Q: What chemical problem does this site on the non-specific lipid-transfer protein from Linum pose?

A: A binder must cover greasy helical side chains while satisfying the charges and exposed backbone of a neighboring loop. All structures and binding changes here are computed by a model, not measured.

Q: The target sequence is: MISQSATRSDAAVVGCNDVRSKAGPCLSYAEGKGDQNTVPPACCDGMRNISAEAKTVEDKKGVCNCLRQVFQMFKKGLVDSWLQQIPGRCGVDVPFKLSIDADCDRFDIETPLV

The starting antibody Fv is: VH: EVQLVESGGGLVQPGGSLRLSCAASGFTFSYADLDWVRQAPGKGLEWVADVFLNRDKTIYNQRFKGRFTLSVDRSKNTLYLQMNSLRAEDTAVYYCARLTVETHGLTYWGQGTLVTVSS VL: DIQMTQSPSSLSASVGDRVTITCKASQDIFFLAAWYQQKPGKAPKLLIYSASSLHTGVPSRFSGSGSGTDFTLTISSLQPEDFATYYCQQRMGNIATFGQGTKVEIK

Modelled complex:
């Protein structure tokens, strides 16, 4: 799934506004609202779209950094255990730990293209 | 059908106390996020407080620090707003509203209850 | 706290007019703005969430746009039932702030 790619014609890196918009429906759940077992469908769709758009290591690092900026802004209200469970509950492969303390420099050590 | 019904408003003297109720139905109360929002006559909306019932977490507008307190009776699906040390500027219609996760917004509102603080 | 400043405070318009109301946040709230409509003696009603998403049952003549700090509510062709007061809202960190409201009156 993870690959390195050439620079895209309409953007060099995944844009933070796009990431934030797609992750926006996750906010209430990530704040511990509602049933822990029920992630909003729009949140799961957004995470799926982010995953599909983030093809290169550079894209994935960009997504991680964009989300980390959001996490810093909201961190008083975020429930990290609920945040971390979003990928698994949605069935979405996210290439980094979705956490307030996400390490955006470590996921590029995942299995390279062989 | 989601319903929120406020009650307990009325006339009270400055310095007095009043407890408002919000009776809720039509949704799982234990997972709800409920707000109190007020509106003084002829004025705009002002957020008062929020409770995340699944976590028993409350957040208050700092303007009302120490004077307003939320509590719940889960057996009656009812949220309360205890208002103490009331002042003339607390005169308002008080709304109970429910935030829904999918909108991150106040999707359902009660019809409000009027509190008048006057000597 | 994040302040939400609406413009204008009031306006007069005729049925069929295009109406634009703006809201400025004192800091970046991304796409996390909501708009409410309120008629006299009634509770507010959610119109727009996440800056541009129409809540269920809201007529398509309502639209929202913006991101960051600048947000706009537009009514493309004003109808008699649209004469009301409109509020924007932010909810960063679960601390909500409403704009002061914009009253839309019949000309």
């Amino acid at each position: 799934m993870i690959s390195q790619s050439a620079t895209r014609s309409d953007a060099a890196v995944v844009g933070c506004n796009d990431v934030r918009s797609k992750a926006g429906p996750c906010l209430s759940y990530a704040e511990g609202k509602g049933d822990q077992n029920t992630v909003p469908p729009a949140c799961c769709d957004g995470m799926r779209n982010i995953s599909a758009e983030a093809k290169t290591v550079e894209d994935k690092k960009g997504v991680c950094n964009c989300l980390r900026q959001v996490f810093q802004m909201f961190k008083k209200g975020l429930v990290d255990s609920w945040l971390q469970q979003i990928p698994g509950r949605c069935g979405v492969d996210v290439p980094f730990k979705l956490s307030i303390d996400a390490d955006c420099d470590r996921f590029d050590i995942e299995t390279p293209l062989v | 059908e989601v319903q929120l019904v406020e009650s307990g408003g009325g006339l009270v003297q400055p310095g007095g106390s009043l407890r408002l109720s919000c009776a809720a139905s039509g949704f799982t109360f234990s997972y709800a996020d409920l707000d109190w929002v007020r509106q003084a006559p002829g004025k705009g909306l002002e957020w008062v407080a929020d409770v995340f019932l699944n976590r028993d977490k409350t957040i208050y507008n700092q303007r009302f620090k120490g004077r307003f307190t939320l509590s719940v009776d889960r057996s009656k699906n009812t949220l309360y707003l205890q208002m103490n040390s009331l002042r003339a500027e607390d005169t308002a219609v008080y709304y109970c509203a429910r935030l829904t996760v999918e909108t991150h917004g106040l999707t359902y509102w009660g019809q409000g209850t009027l509190v008048t603080v006057s000597s | 706290d994040i302040q939400m400043t609406q413009s204008p405070s009031s306006l007069s318009a005729s049925v069929g007019d295009r109406v634009t109301i703006t809201c400025k946040a004192s800091q970046d709230i991304f796409f996390l703005a909501a708009w409410y409509q309120q008629k006299p003696g009634k509770a507010p009603k959610l119109l727009i969430y996440s800056a541009s998403s129409l809540h269920t049952g809201v007529p398509s003549r309502f639209s929202g746009s913006g991101s960051g700090t600048d947000f706009t509510l537009t009514i493309s062709s004003l109808q008699p039932e649209d004469f009301a007061t409109y509020y924007c809202q932010q909810r960063m960190g679960n601390i909500a702030t409403f704009g002061q409201g914009t009253k839309v009156e019949i000309k």

How do they meet?

A: VL covers Leu27, Val70, Met73 and Phe74, while VH lies along Ser28 to Asp35. Numbering is sequential along each chain; antibody residues carry VH or VL, and unlabelled ones are the target's. Each mutant is compared with the reference, the best design so far.

Q: What about VH Tyr31→Val/VL Asn94→Val? The CDR-H1 tyrosine rests against Gly34 and Asp35; the CDR-L3 asparagine hydrogen-bonds to Glu31 and Lys33.

A: Computed binding goes down sharply, and no reliable pose emerges. Valine cannot make those side-chain hydrogen bonds, but either replacement could be responsible.

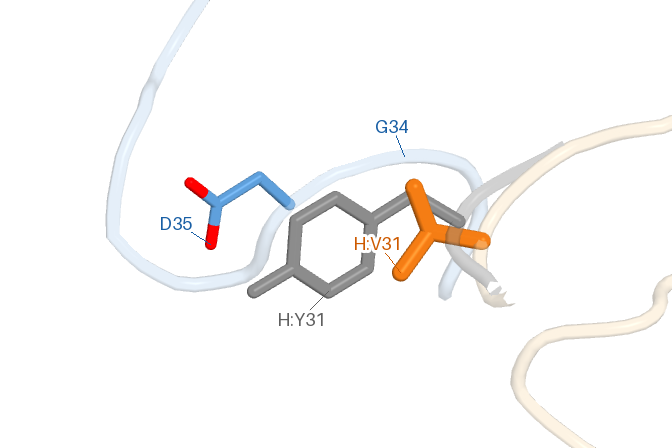
VH Tyr31→Val beside Gly34 and Asp35, with the old side chain gray, the new one orange and target residues blue. The close-ups each come from a single predicted structure, whose polar contacts are dashed; the description keeps to bonds found in a majority of the models.

Q: And VH Tyr31→Trp/VH His104→Met? The histidine, in CDR-H3, touches Leu27 and hydrogen-bonds to Ser28.

A: The pair is predicted to be strongly deleterious. The binding mode is uncertain, so losing the Ser28 bond is only a possible cause.

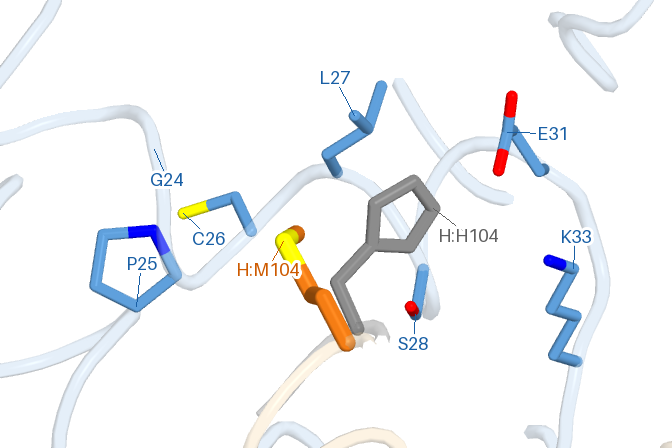
VH His104→Met near Leu27 and Ser28, overlaid on the reference pose.

Q: Take VH Leu99→Tyr/VL Phe30→Met/VL Leu32→Phe. The CDR-H3 leucine grazes Ser28 and Lys33. In CDR-L1, the phenylalanine covers Arg20, Val70, Met73 and Phe74, and the leucine meets Leu27 and Phe74.

A: This is predicted to destabilize the complex greatly. Two new rings might crowd the interface, though no dependable structure shows it.

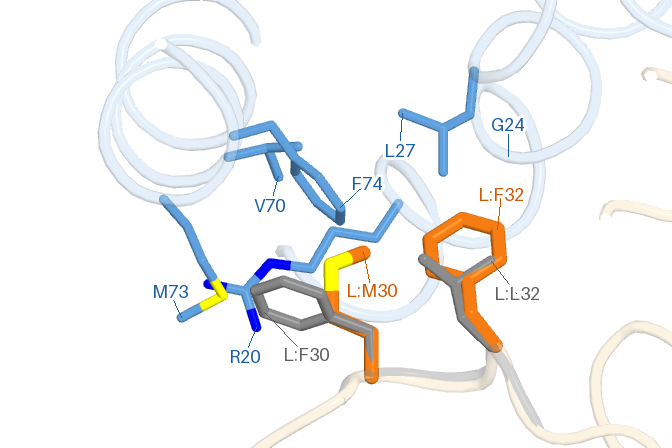
VL Phe30→Met/VL Leu32→Phe near Leu27, Met73 and Phe74, overlaid on the reference pose.

Q: What of VH Lys57→Arg/VH Val101→Ala/VL Leu32→His? The CDR-H2 lysine brushes Lys76, the CDR-H3 valine contacts Ser28, Tyr29, Lys33 and Pro40, and the leucine meets Leu27 and Phe74.

A: It is computed to be highly unfavorable, with the pose unresolved. Shrinking one nonpolar side chain and making another polar plausibly weakens packing.

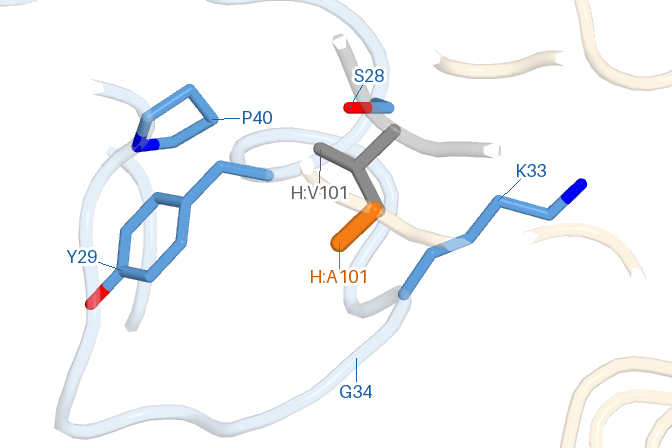
VH Val101→Ala beside Ser28, Tyr29, Lys33 and Pro40.

Q: How does VH Asn54→Gln/VH Arg55→Phe/VL Phe31→Ser fare? In CDR-H2, the asparagine bonds to the Gly32 and Gly34 backbone and the arginine lies against Gly32 and Val79. The CDR-L1 phenylalanine touches Ser21.

A: Computed binding goes down steeply, leaving no trustworthy placement. Backbone hydrogen bonds need precise reach, so glutamine may be too long.

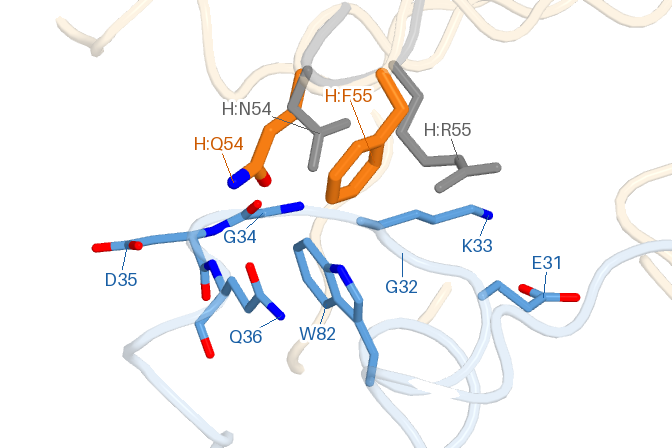
VH Asn54→Gln/VH Arg55→Phe near Gly32 and Gly34, overlaid on the reference pose.

Q: And VH Phe52→Tyr/VH Arg55→Leu/VL Asp28→Tyr? The CDR-H2 phenylalanine leans on Lys33, the arginine on Gly32 and Val79, and the CDR-L1 aspartate skims Met73.

A: The prediction is strongly deleterious, with no settled pose to explain why.

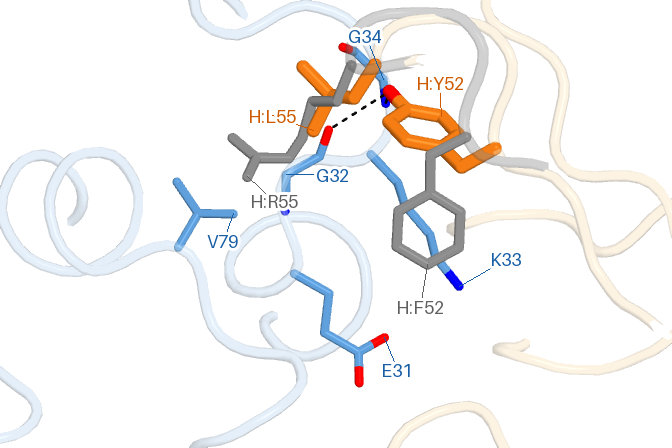
VH Phe52→Tyr/VH Arg55→Leu beside Gly32, Lys33 and Val79.

Q: Consider VH Phe52→Asn/VL Met92→Ile. The ring leans on Lys33; the CDR-L3 methionine touches Met73 and Phe74.

A: Computed binding goes up substantially, and this becomes the reference. VH Asn52 takes over the Gly32 backbone bond from VH Asn54, while VL Ile92 contacts Phe74. A short amide probably suits the exposed backbone, though neither replacement is isolated.

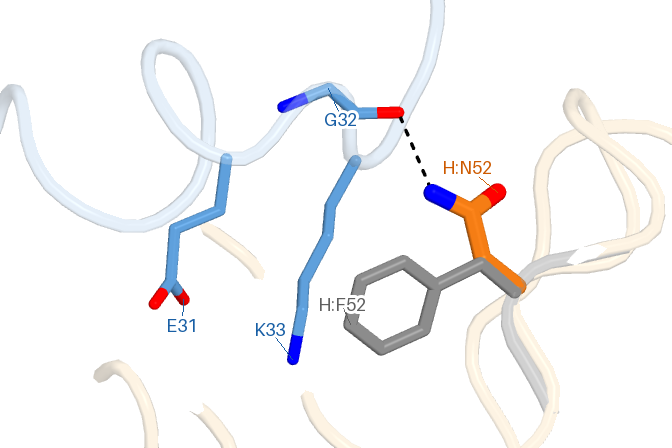
VH Phe52→Asn beside Glu31, Gly32 and Lys33.

Q: What about VH Asn52→Arg/VH His104→Lys/VL Phe30→Tyr? These residues bond to Gly32, engage Leu27 and Ser28, and cover Arg20, Val70 and Met73, respectively.

A: The mutant is predicted to destabilize the complex severely. Its pose is unclear, but added positive charges near Lys33 could be repelled.

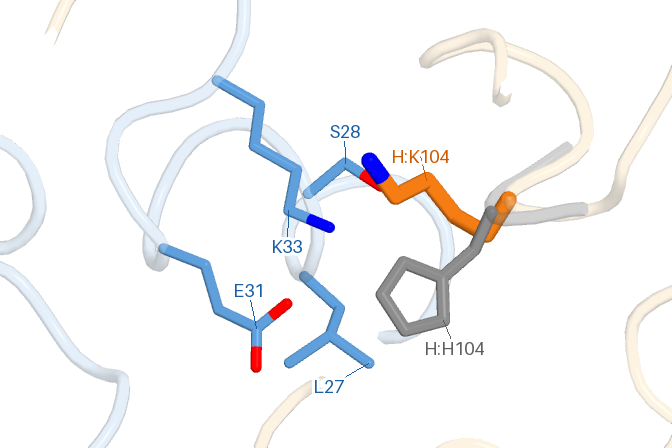
VH His104→Lys near Ser28, Glu31 and Lys33, overlaid on the reference pose.

Q: Take VH Arg55→Met/VH Val101→Thr/VL Arg91→Ala. The first touches Gly32 and Val79, the second Ser28, Lys33 and Pro40; the third, in CDR-L3, holds a positive charge near Lys33.

A: Together they are computed to be very unfavorable. Methionine keeps the old contacts, threonine loses Pro40, and alanine removes the like charge. New backbone bonds form elsewhere, so contacts explain the drop poorly.

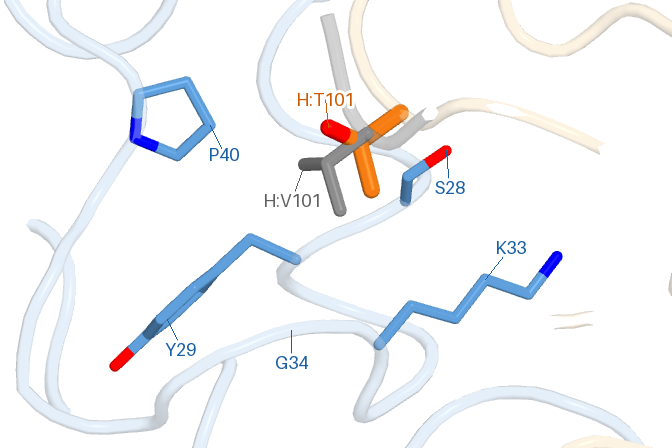
VH Val101→Thr beside Ser28, Lys33 and Pro40.

Q: And VH Tyr31→Lys/VH Asp50→Gly/VL Phe30→Gln? The tyrosine meets Gly34 and Asp35, the CDR-H2 aspartate grazes Lys33, and the phenylalanine covers Arg20, Val70 and Met73.

A: Computed binding goes down a long way. VH Lys31 pairs with Asp35 and VL Gln30 bonds to Arg20, but that position loses Val70, and VH Asp33 loses its salt bridge to Lys33. The new polar contacts apparently cannot compensate.

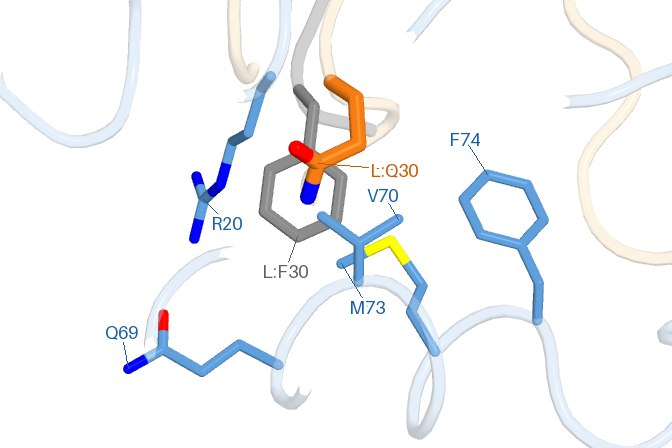
VL Phe30→Gln beside Arg20, Val70, Met73 and Phe74.

Q: What does VL Gly93→Ala/VL Asn94→Gly do? The CDR-L3 glycine skims Glu31 and Phe74; the asparagine bonds to Lys33.

A: It is predicted to be neutral, so the reference stays. Alanine reaches Phe74 and VH Asp50 forms a salt bridge with Lys33, perhaps offsetting the lost hydrogen bond.

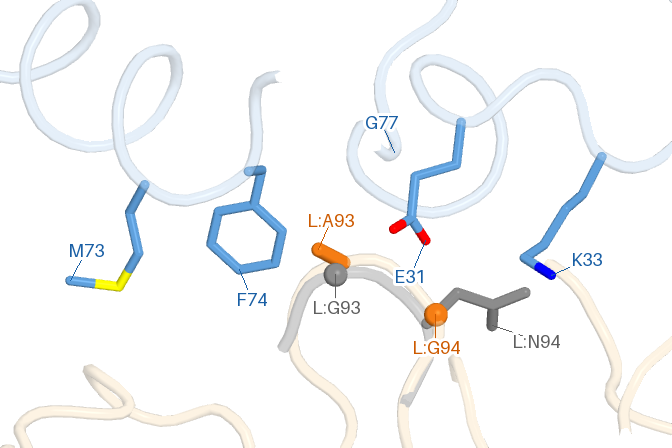
VL Gly93→Ala/VL Asn94→Gly beside Glu31, Lys33 and Phe74.

Q: And VH Tyr31→Ile/VL Gly93→Glu/VL Asn94→Gly, with the tyrosine still against Gly34 and Asp35?

A: Computed binding hardly moves, and nothing is carried forward. Isoleucine keeps both contacts, suggesting the ring is dispensable. Glutamate touches Phe74 and bonds to the Lys76 and Gly77 backbone, possibly balancing the missing Lys33 bond.

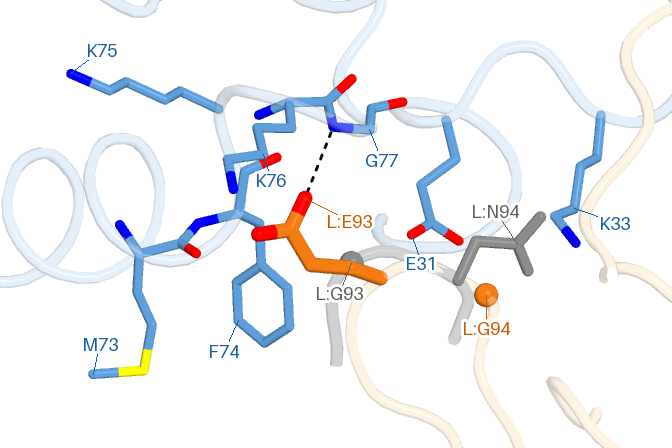
VL Gly93→Glu/VL Asn94→Gly beside Lys33, Phe74, Lys76 and Gly77.

Q: How about VH Tyr31→Leu/VL Phe30→Met/VL Gly93→Ala? The originals meet Gly34 and Asp35, cover Arg20, Val70 and Met73, and skim Glu31 and Phe74, respectively.

A: This is predicted to stabilize the complex and becomes the reference. Leucine touches Asp35, methionine preserves the ring's contacts, and alanine adds Phe74. VL Asp28 gains a salt bridge to Arg20, and the VL Asn94 backbone bonds to Glu31. Flexible methionine may fit the helices well, but it also appeared in a much weaker mutant, so context matters.

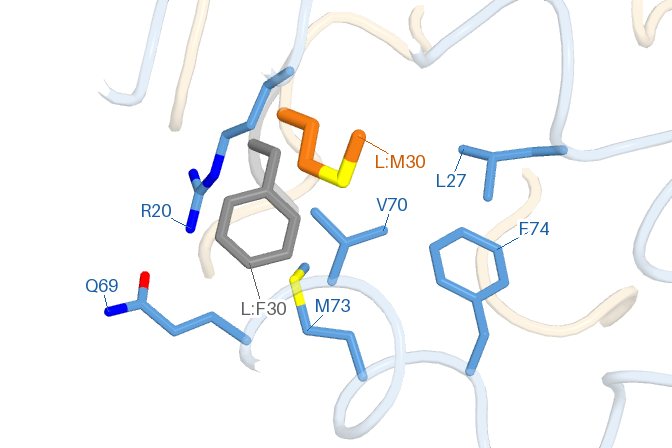
VL Phe30→Met beside Arg20, Val70 and Met73.

Q: Consider VH Leu31→Asn/VH Asp33→Glu/VL Arg91→Tyr. The leucine touches Asp35, the CDR-H1 aspartate pairs with Lys33, and the arginine now grazes Phe74.

A: The set is predicted to be markedly deleterious. Glutamate keeps the salt bridge but loses the packing, asparagine and tyrosine find no lasting partner, and the backbone bond to Glu31 disappears. These losses seem to outweigh new VH His104 contacts.

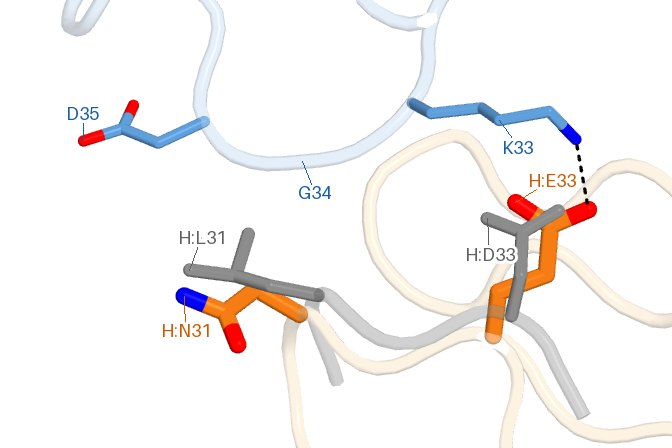
VH Leu31→Asn/VH Asp33→Glu beside Lys33, Gly34 and Asp35.

Q: And VH Val101→Phe/VL Ile92→Val? The valine touches Ser28 and Lys33, the isoleucine Phe74.

A: Computed binding goes down. VH Phe101 adds Gly34 and a backbone bond to Ser28, and VL Val92 adds Met73, while VH His104 switches its bond from Ser28 to Glu31. The ring may disturb the loop's fit; extra contacts evidently guarantee nothing.

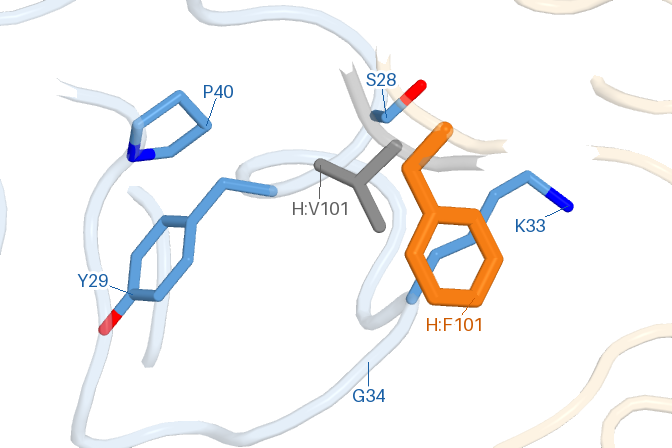
VH Val101→Phe beside Ser28, Lys33 and Gly34.

Q: What of VH His104→Ser/VL Asn94→Thr? The histidine bonds to Ser28; the asparagine bonds to Lys33 and, through its backbone, Glu31.

A: The pair is computed to be favorable and becomes the reference. Both retain those bonds, and threonine adds a side-chain bond to Glu31. A hydroxyl can donate and accept, which may suit neighboring opposite charges.

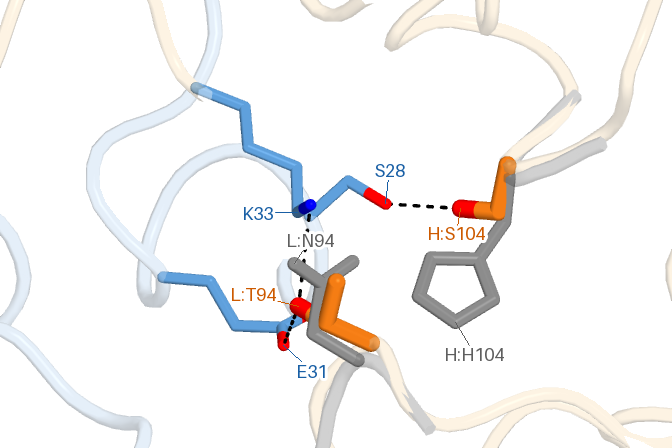
VH His104→Ser/VL Asn94→Thr beside Ser28, Glu31 and Lys33.

Q: And VH Ser104→His/VL Leu32→Glu? The serine bonds to Ser28; the leucine meets Leu27 and Phe74.

A: The change is predicted to be neutral and is not kept. Histidine touches Leu27 and Ser28 and bonds to Glu31 and Lys33. Glutamate keeps Leu27 but loses Phe74, and the VH Asp33 salt bridge breaks. Gains and losses may cancel.

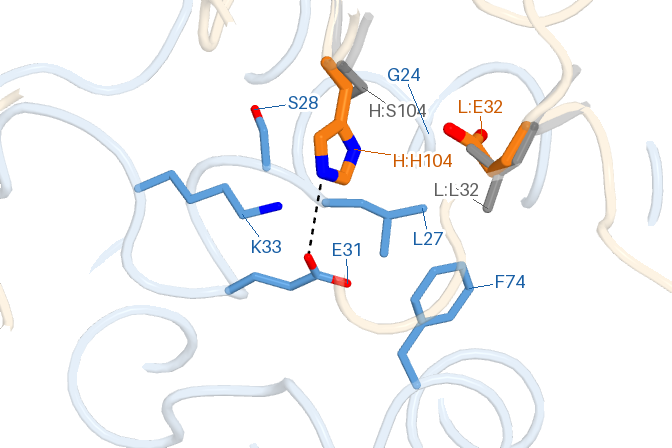
VH Ser104→His/VL Leu32→Glu beside Leu27, Glu31, Lys33 and Phe74.

Q: Which design ranks best overall?

A: The one carrying VH Leu31, Asn52 and Ser104 with VL Met30, Ile92, Ala93 and Thr94. Its computed binding is far above the starting design's, and its interface is confidently modelled.

Its sequence is: VH: EVQLVESGGGLVQPGGSLRLSCAASGFTFSLADLDWVRQAPGKGLEWVADVNLNRDKTIYNQRFKGRFTLSVDRSKNTLYLQMNSLRAEDTAVYYCARLTVETSGLTYWGQGTLVTVSS VL: DIQMTQSPSSLSASVGDRVTITCKASQDIMFLAAWYQQKPGKAPKLLIYSASSLHTGVPSRFSGSGSGTDFTLTISSLQPEDFATYYCQQRIATIATFGQGTKVEIK

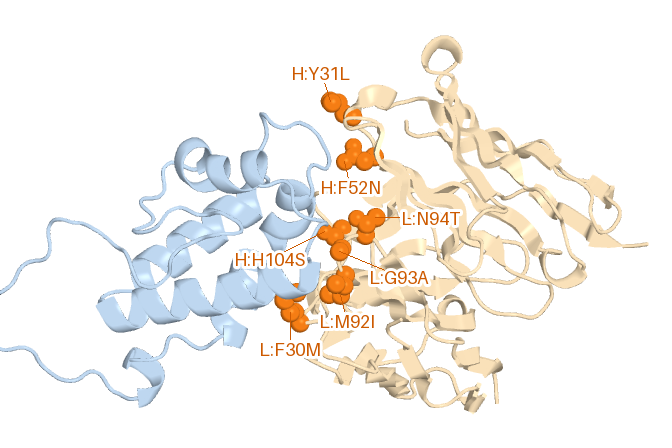
The whole final complex, target pale blue and binder pale orange, with side chains that differ from the start as orange spheres.

Q: What does this target want from a binder?

A: Around the Glu31 to Gly34 stretch, the predictions favor short polar side chains: asparagines at VH 52 and 54 for the glycine backbones, aspartate at VH 33 for Lys33, and threonine at VL 94 for Glu31 and Lys33. Ser28 takes a hydrogen-bonding partner at VH 104, and Arg20 an aspartate at VL 28.

Over the helices, they favor nonpolar residues at VL 30, 31, 32 and 92, with alanine at VL 93 against Phe74. Compact valine at VH 101, leucine at VH 31 and the original VH Arg55 complete the interface.

They argue against added bulk in CDR-H3, new positive charges near Lys33, polar residues at VL 30, and replacing VH Arg55 or VL Arg91. Because every mutant combines replacements, these preferences remain inferences.